The target is the molybdopterin synthase sulfur carrier subunit.

Target sequence: MRILYFAWLRQRTGTGMEQVTLPEQVQTVGDLVEWLRTRSPGHARAFAELKTVRAAVNQTYVKLDHSVADGDEVAFFPPVTGG

Starting minibinder sequence: SSKNAKEKIKNAFKKFKETAKEQREAIKSEGLFMMVLEIMAAMAIYKFADLGSKDPSAKNLYLKAAKIMLKFAKKKGFKDAVDMGKKRIKELEQ

Backbone model:
Amino acid sequence: MRILYFAWLRQRTGTGMEQVTLPEQVQTVGDLVEWLRTRSPGHARAFAELKTVRAAVNQTYVKLDHSVADGDEVAFFPPVTGG
Amino acid sequence: SSKNAKEKIKNAFKKFKETAKEQREAIKSEGLFMMVLEIMAAMAIYKFADLGSKDPSAKNLYLKAAKIMLKFAKKKGFKDAVDMGKKRIKELEQ
């Protein structure tokens, strides 16, 4: 799985992109966020509040209950003004 | 190989345009749509760079495609996509 980080998420994680292999327990975007929180202090800060995190899976804006798999490309970004 | 690369590039740009139209219709917020479009541009650059890494005989074609997408990201003011895309293109050029 390729993960992209945008805006202050990129700054807090310290990277714009990382490649990961999903653990079996990670089945949704929400599960992925919970798992990513454990990778570093920067990841923990980036994902501290789920309300501040938006996701896209394979170029489609999704909710946190959306399924994920190792072949997916996931992007995390903050809420945007105006919508 | 060169013919296959050209076809893959053509199909990728076609799919990019089709996906952008779909997201424009699905997303009413201009700000959210532009963020999704920036994500799409960054992911397209990574995809072209990966294809170039996997097929060295067509590397220059995939670099050219990645640079076209980078120019699009620059025109749109997609600062994160531009920064990430430049880094990835430099890595492929090494």

All structures and binding outcomes here are computational predictions, and none has been measured.

## Candidate 1: Q23N and M84R

Binder Q23 grazes target Q59, T60 and Y61, while binder M84 rests against target F6, R10 and G16. What happens with Q23N and M84R?

Result: The candidate underperforms the starting design in silico. N23 hydrogen-bonds to the target backbone at Q59 and Y61, and R84 at Y5 and G16. However, R84 also brings positive charge close to target R10, and that repulsion may outweigh the new bonds.

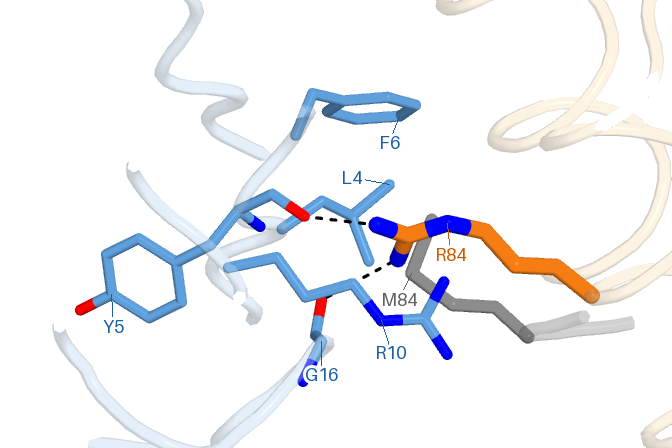
M84R beside target L4, Y5, F6, R10 and G16, with the old side chain gray, the new one orange and target residues blue. Here and below, any dashes link polar atoms that lie close in one sampled model; the discussion ignores those that don't recur across predictions.

## Candidate 2: E38D and Y46E

On the binder's second helix, E38 touches target F6, and Y46 lies across target R2, L4 and M17. How do E38D and Y46E fare?

Result: The modelled interface deteriorates sharply. E46 keeps those neighbors and forms a salt bridge with target R2, but binder D38 and M35 lose target F6. The new charge pair apparently cannot make up for poorer coverage of F6, the missing tyrosine ring, or both.

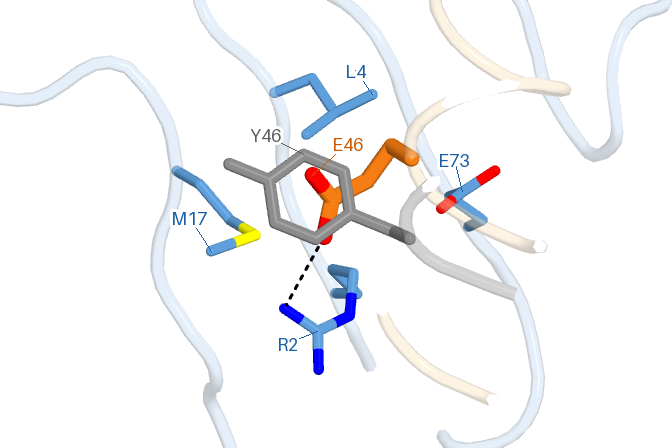
Y46E with target R2, L4, M17 and E73.

## Candidate 3: L32W and E38M

Binder L32 nestles against target Y61, F77 and V80, and binder E38 meets target F6. What does the added hydrophobic surface of L32W and E38M do?

Result: The pair is predicted to be strongly deleterious. The binder cannot be placed reliably, so its contacts are unknown. Tryptophan may be too bulky here, though neither mutation is tested alone.

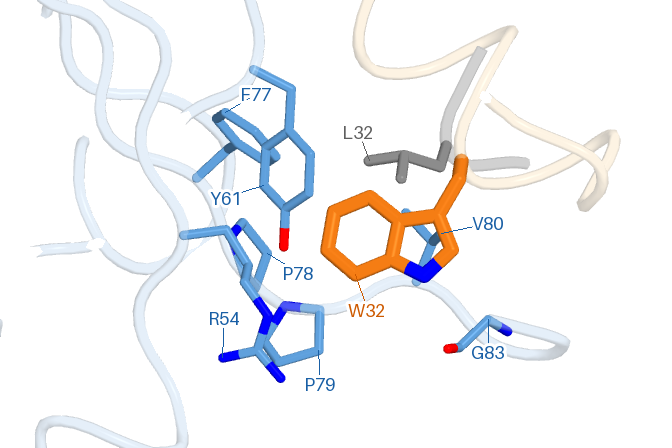
L32W among target residues including Y61, F77 and V80.

## Candidate 4: M40Q and D80Y

Binder M40 touches target Q59. Binder D80, on the fourth helix, contacts target F6, hydrogen-bonds to the A7 backbone and forms a salt bridge with R10. Where do M40Q and D80Y lead?

Result: This is expected to be a much weaker binder, and no dependable complex emerges. Tyrosine cannot reproduce aspartate's salt bridge, a plausible cost, but M40Q may also contribute.

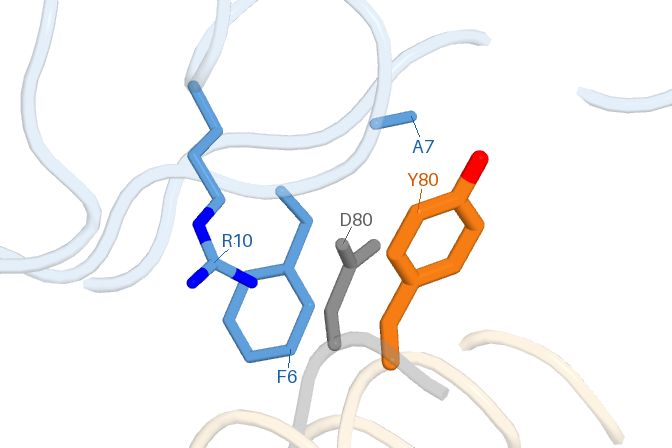
D80Y beside target F6, A7 and R10.

## Candidate 5: E38Y and M43R

Binder E38 borders target F6, while binder M43 lies on the target strand residues L4, E73, V74 and A75. What follows when E38Y offers a ring and M43R a positive charge?

Result: The candidate underperforms badly in silico. Its binding mode is uncertain, so there is no evidence that arginine pairs with target E73. Either large side chain could crowd the helix against the target.

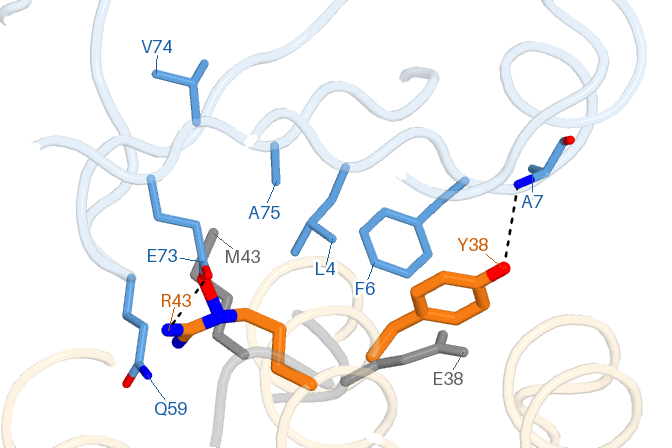
M43R and E38Y with target residues including L4, F6, E73 and A75.

## Candidate 6: V36Y

Binder V36, on the second helix, only brushes target Q59 and Y61. Does the longer reach of V36Y matter?

Result: The modelled interface deteriorates. Y36 leans on target Q59 and hydrogen-bonds to its backbone, but binder L32 loses target F77, and binder S29 loses its backbone bond to target G82. Accommodating the ring may disturb nearby packing.

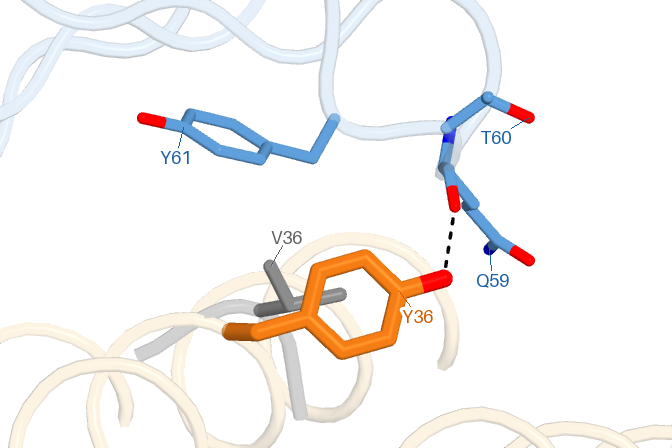
V36Y near target Q59, T60 and Y61.

## Candidate 7: Q23T and M43I

Binder Q23 skims the target loop from Q59 to Y61, and binder M43 covers target L4, E73, V74 and A75. How do the beta-branched side chains of Q23T and M43I compare?

Result: Together they are predicted to be highly deleterious. T23 makes no lasting contact. I43 reaches target L4, Q59 and E73 but not V74 or A75, and binder Y46 loses target R2. Isoleucine may sacrifice methionine's fit without offering a polar bond in return, although its effect is not isolated.

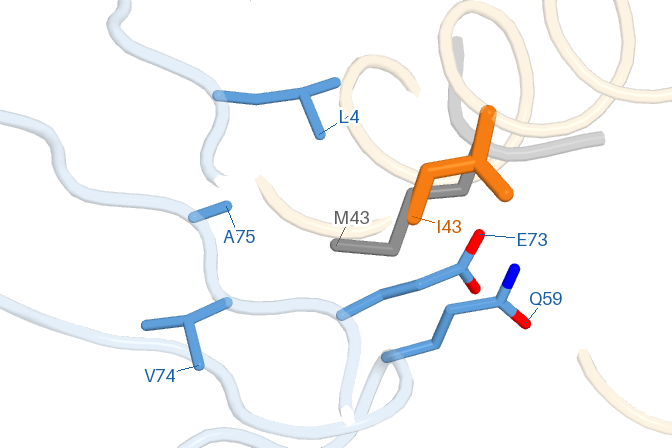
M43I with target L4, Q59, E73, V74 and A75.

## Candidate 8: Y46R

Binder Y46 spans target R2, L4 and M17. What should we expect from Y46R alone?

Result: We expect a much weaker binder. R46 still touches target R2 and M17, but gives up L4 and sets like charges side by side. Repulsion and lost aromatic packing probably both count. The glutamate of candidate 2 also lacks the ring, consistent with a preference for tyrosine over either charge.

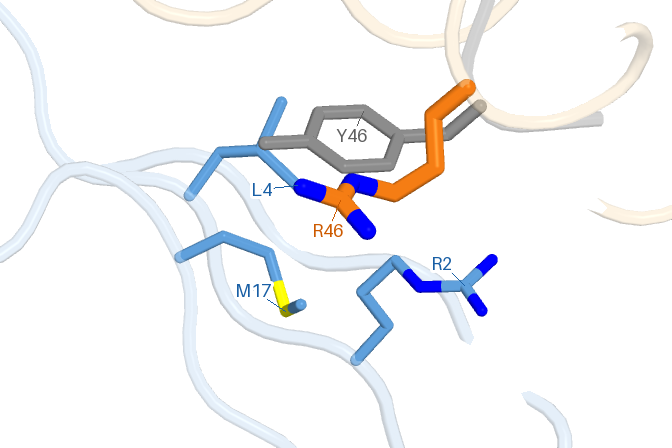
Y46R facing target R2, L4 and M17.

## Candidate 9: D50P and D80G

Binder D50 forms a salt bridge with target R2. Binder D80 forms one with target R10 and also engages F6 and A7. What is the effect of D50P with D80G?

Result: The design underperforms by a wide margin in silico, with no trustworthy placement on the target. Both acidic groups are gone, and proline and glycine each tend to destabilize helices, so the cause could lie in charge pairing or in the fold.

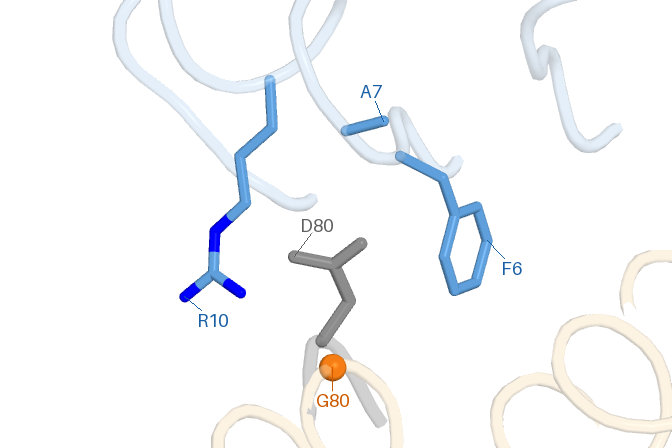
D80G with target F6, A7 and R10.

## Candidate 10: I27F and A42K

I27, in a binder loop, lightly contacts target Y61, while binder A42 sits against target F6. How does the interface respond to I27F and A42K?

Result: The modelled interface deteriorates severely, and the binder's position is unresolved. One possibility is that a long, charged lysine cannot fit where alanine meets the ring, but I27F may share responsibility.

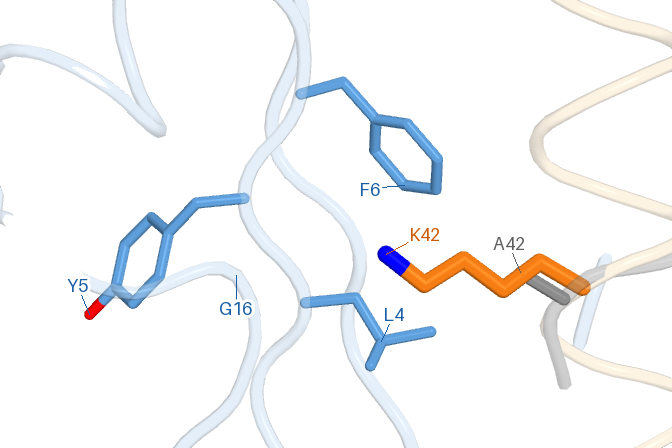
A42K near target L4, Y5, F6 and G16.

## Candidate 11: M43H and A65G

The starting design is still the incumbent. Its M43 contacts target L4, E73, V74 and A75, while its A65, on the third helix, has no stable target partner. What do M43H and A65G bring?

Result: The candidate outperforms the incumbent in silico, and both mutations carry forward. H43 lies against target Q59 and E73 and hydrogen-bonds to E73, while G65 makes no persistent contact. A compact polar ring suited to these neighbors is the likelier explanation, though a contribution from A65G cannot be excluded.

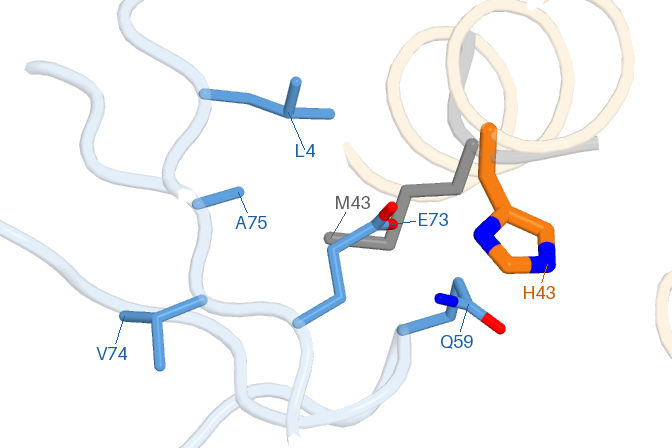
M43H beside target L4, Q59, E73, V74 and A75.

## Candidate 12: I39V

Binder I39 occupies a hydrophobic patch formed by target F6, A75 and F77. What comes of trimming away a carbon with I39V?

Result: The mutation is predicted to be roughly neutral, and the incumbent keeps I39. Valine touches the same patch, suggesting that either aliphatic side chain serves. Elsewhere, the binder gains contacts with target Y61, while its M84 loses target R10.

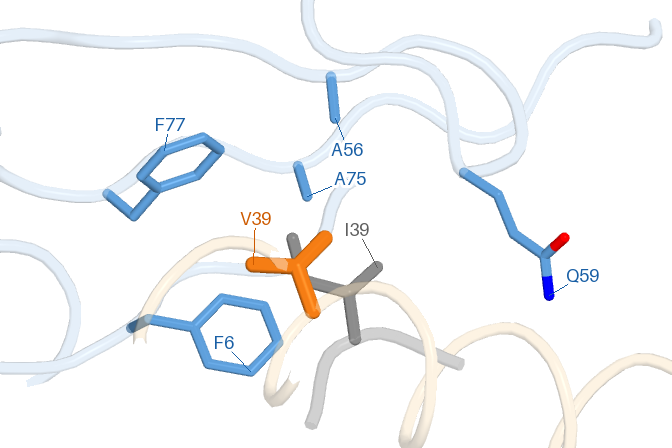
I39V among target F6, A56, Q59, A75 and F77.

## Candidate 13: G31K and V36E

Binder G31 has only glancing contact with target V80 and T81, as does binder V36 with target Q59. What if G31K and V36E put charges here?

Result: A far weaker binder is expected, and its bound arrangement is unclear. Both positions flank the hydrophobic contacts of binder L32 and M35, where partly burying a charge could be costly, but no contacts are available to confirm this.

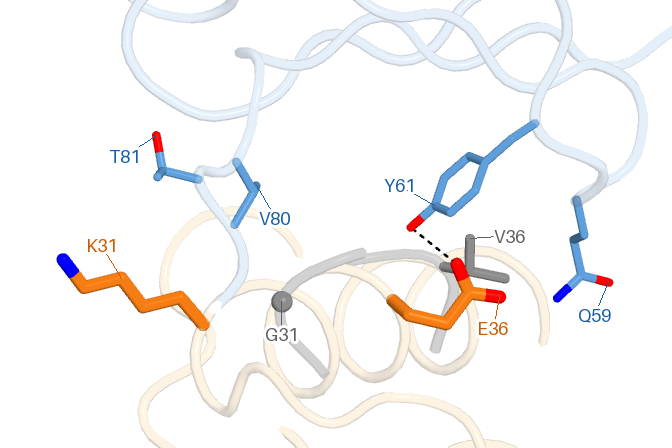
V36E and G31K with target Q59, Y61, V80 and T81.

## Candidate 14: T19K

T19, on the binder's first helix, has no consistent contact with the target. Does T19K make a difference?

Result: The modelled interface improves, and this candidate becomes the incumbent. K19 hydrogen-bonds to the backbone of target N58 and lies along Q59, while binder H43 gains a hydrogen bond to that same Q59. Lysine's length probably lets it reach a loop that threonine cannot.

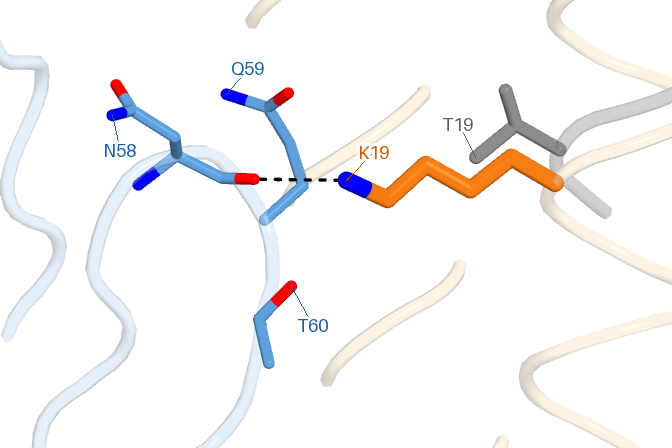
T19K beside target N58, Q59 and T60.

## Candidate 15: M84S

In the incumbent, M84 fits against target L4, F6, R10 and G16. How does a small polar side chain, through M84S, perform here?

Result: The mutation is predicted to be deleterious. S84 keeps only faint contact with target R10 and G16, and binder K87 now sits near the like-charged R10. Together with candidate 1, this suggests that the site favors methionine's nonpolar bulk.

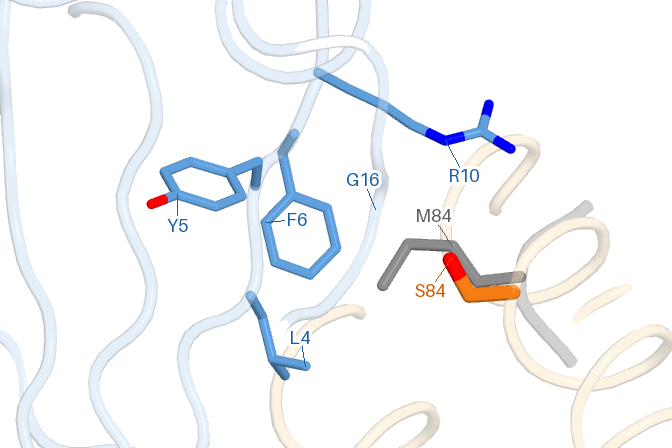
M84S with target L4, Y5, F6, R10 and G16.

## Candidate 16: H43N

Binder H43 rests against target Q59 and E73 and hydrogen-bonds to both. What happens when H43N exchanges the ring for an amide?

Result: The candidate underperforms the incumbent in silico. N43 keeps a hydrogen bond to target E73 but loses the Q59 bond and the ring's packing. Binder I39 also loses target Q59, and binder M84 loses target L4. Bonding to E73 alone therefore seems insufficient to match histidine.

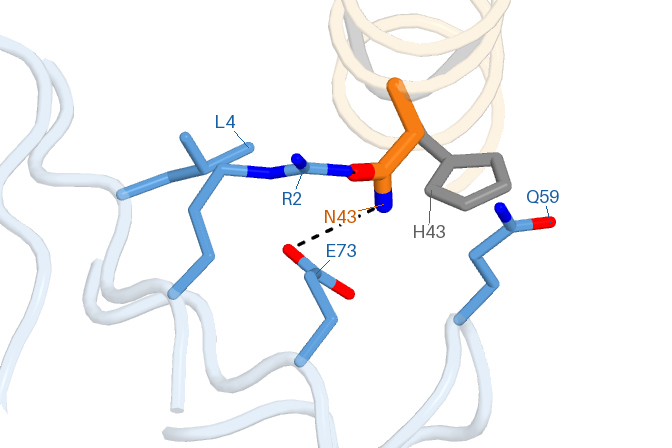
H43N near target R2, L4, Q59 and E73.

## Candidate 17: K19V and A81F

Binder K19 engages target Q59 and the N58 backbone, while binder A81 just reaches target F6. How do the hydrophobic mutations K19V and A81F fare?

Result: The modelled interface deteriorates greatly, leaving no credible bound structure. Valine cannot make lysine's side-chain hydrogen bond, and phenylalanine may crowd target F6 or the binder's own helices. Their effects cannot be separated.

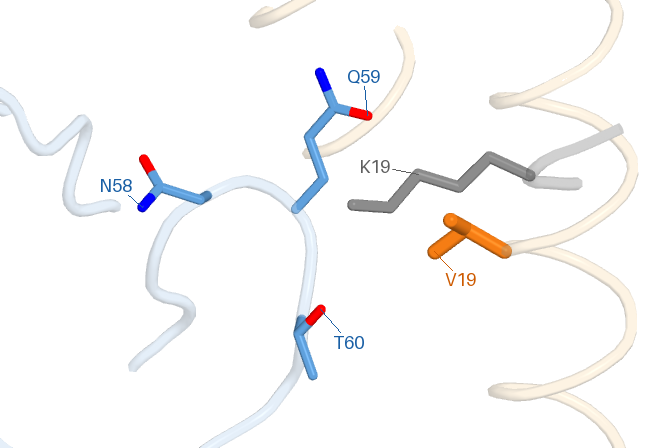
K19V with target N58, Q59 and T60.

## What does this target want from a binder?

The best design is candidate 14, which carries T19K, M43H and A65G and is expected to be a much stronger binder than the starting design.

Final sequence: SSKNAKEKIKNAFKKFKEKAKEQREAIKSEGLFMMVLEIMAAHAIYKFADLGSKDPSAKNLYLKGAKIMLKFAKKKGFKDAVDMGKKRIKELEQ

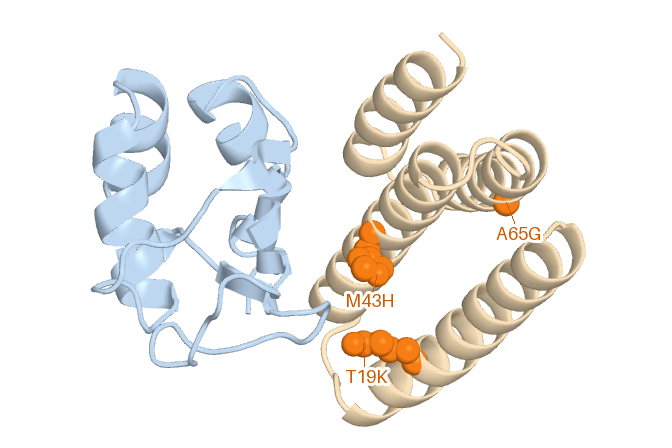
The final complex, with the target pale blue, the binder pale orange and side chains that differ from the start as orange spheres.

The predictions favor a hydrophobic center. Binder L32, M35, I39 and A42 together cover target F6, Y61, A75, F77 and V80, with valine also tolerated at position 39. Binder E38 and a long nonpolar side chain at 84 help enclose target F6, while an aromatic ring at binder position 46 covers target R2, L4 and M17.

Around this center, they favor well-fitted polar partners. Binder D50 pairs with target R2, and binder D80 and D83 with target R10, though none is tested alone. Histidine at binder position 43 links target Q59 and E73, and lysine at 19 reaches the target's N58 backbone.

The predictions disfavor positive charge beside target R2 or R10, serine at binder position 84, asparagine at 43 and tyrosine at 36. Paired mutations also caution, less specifically, against removing the aspartates or adding bulk or charge around the hydrophobic center. New hydrogen bonds and salt bridges appear to help only when that center's packing survives.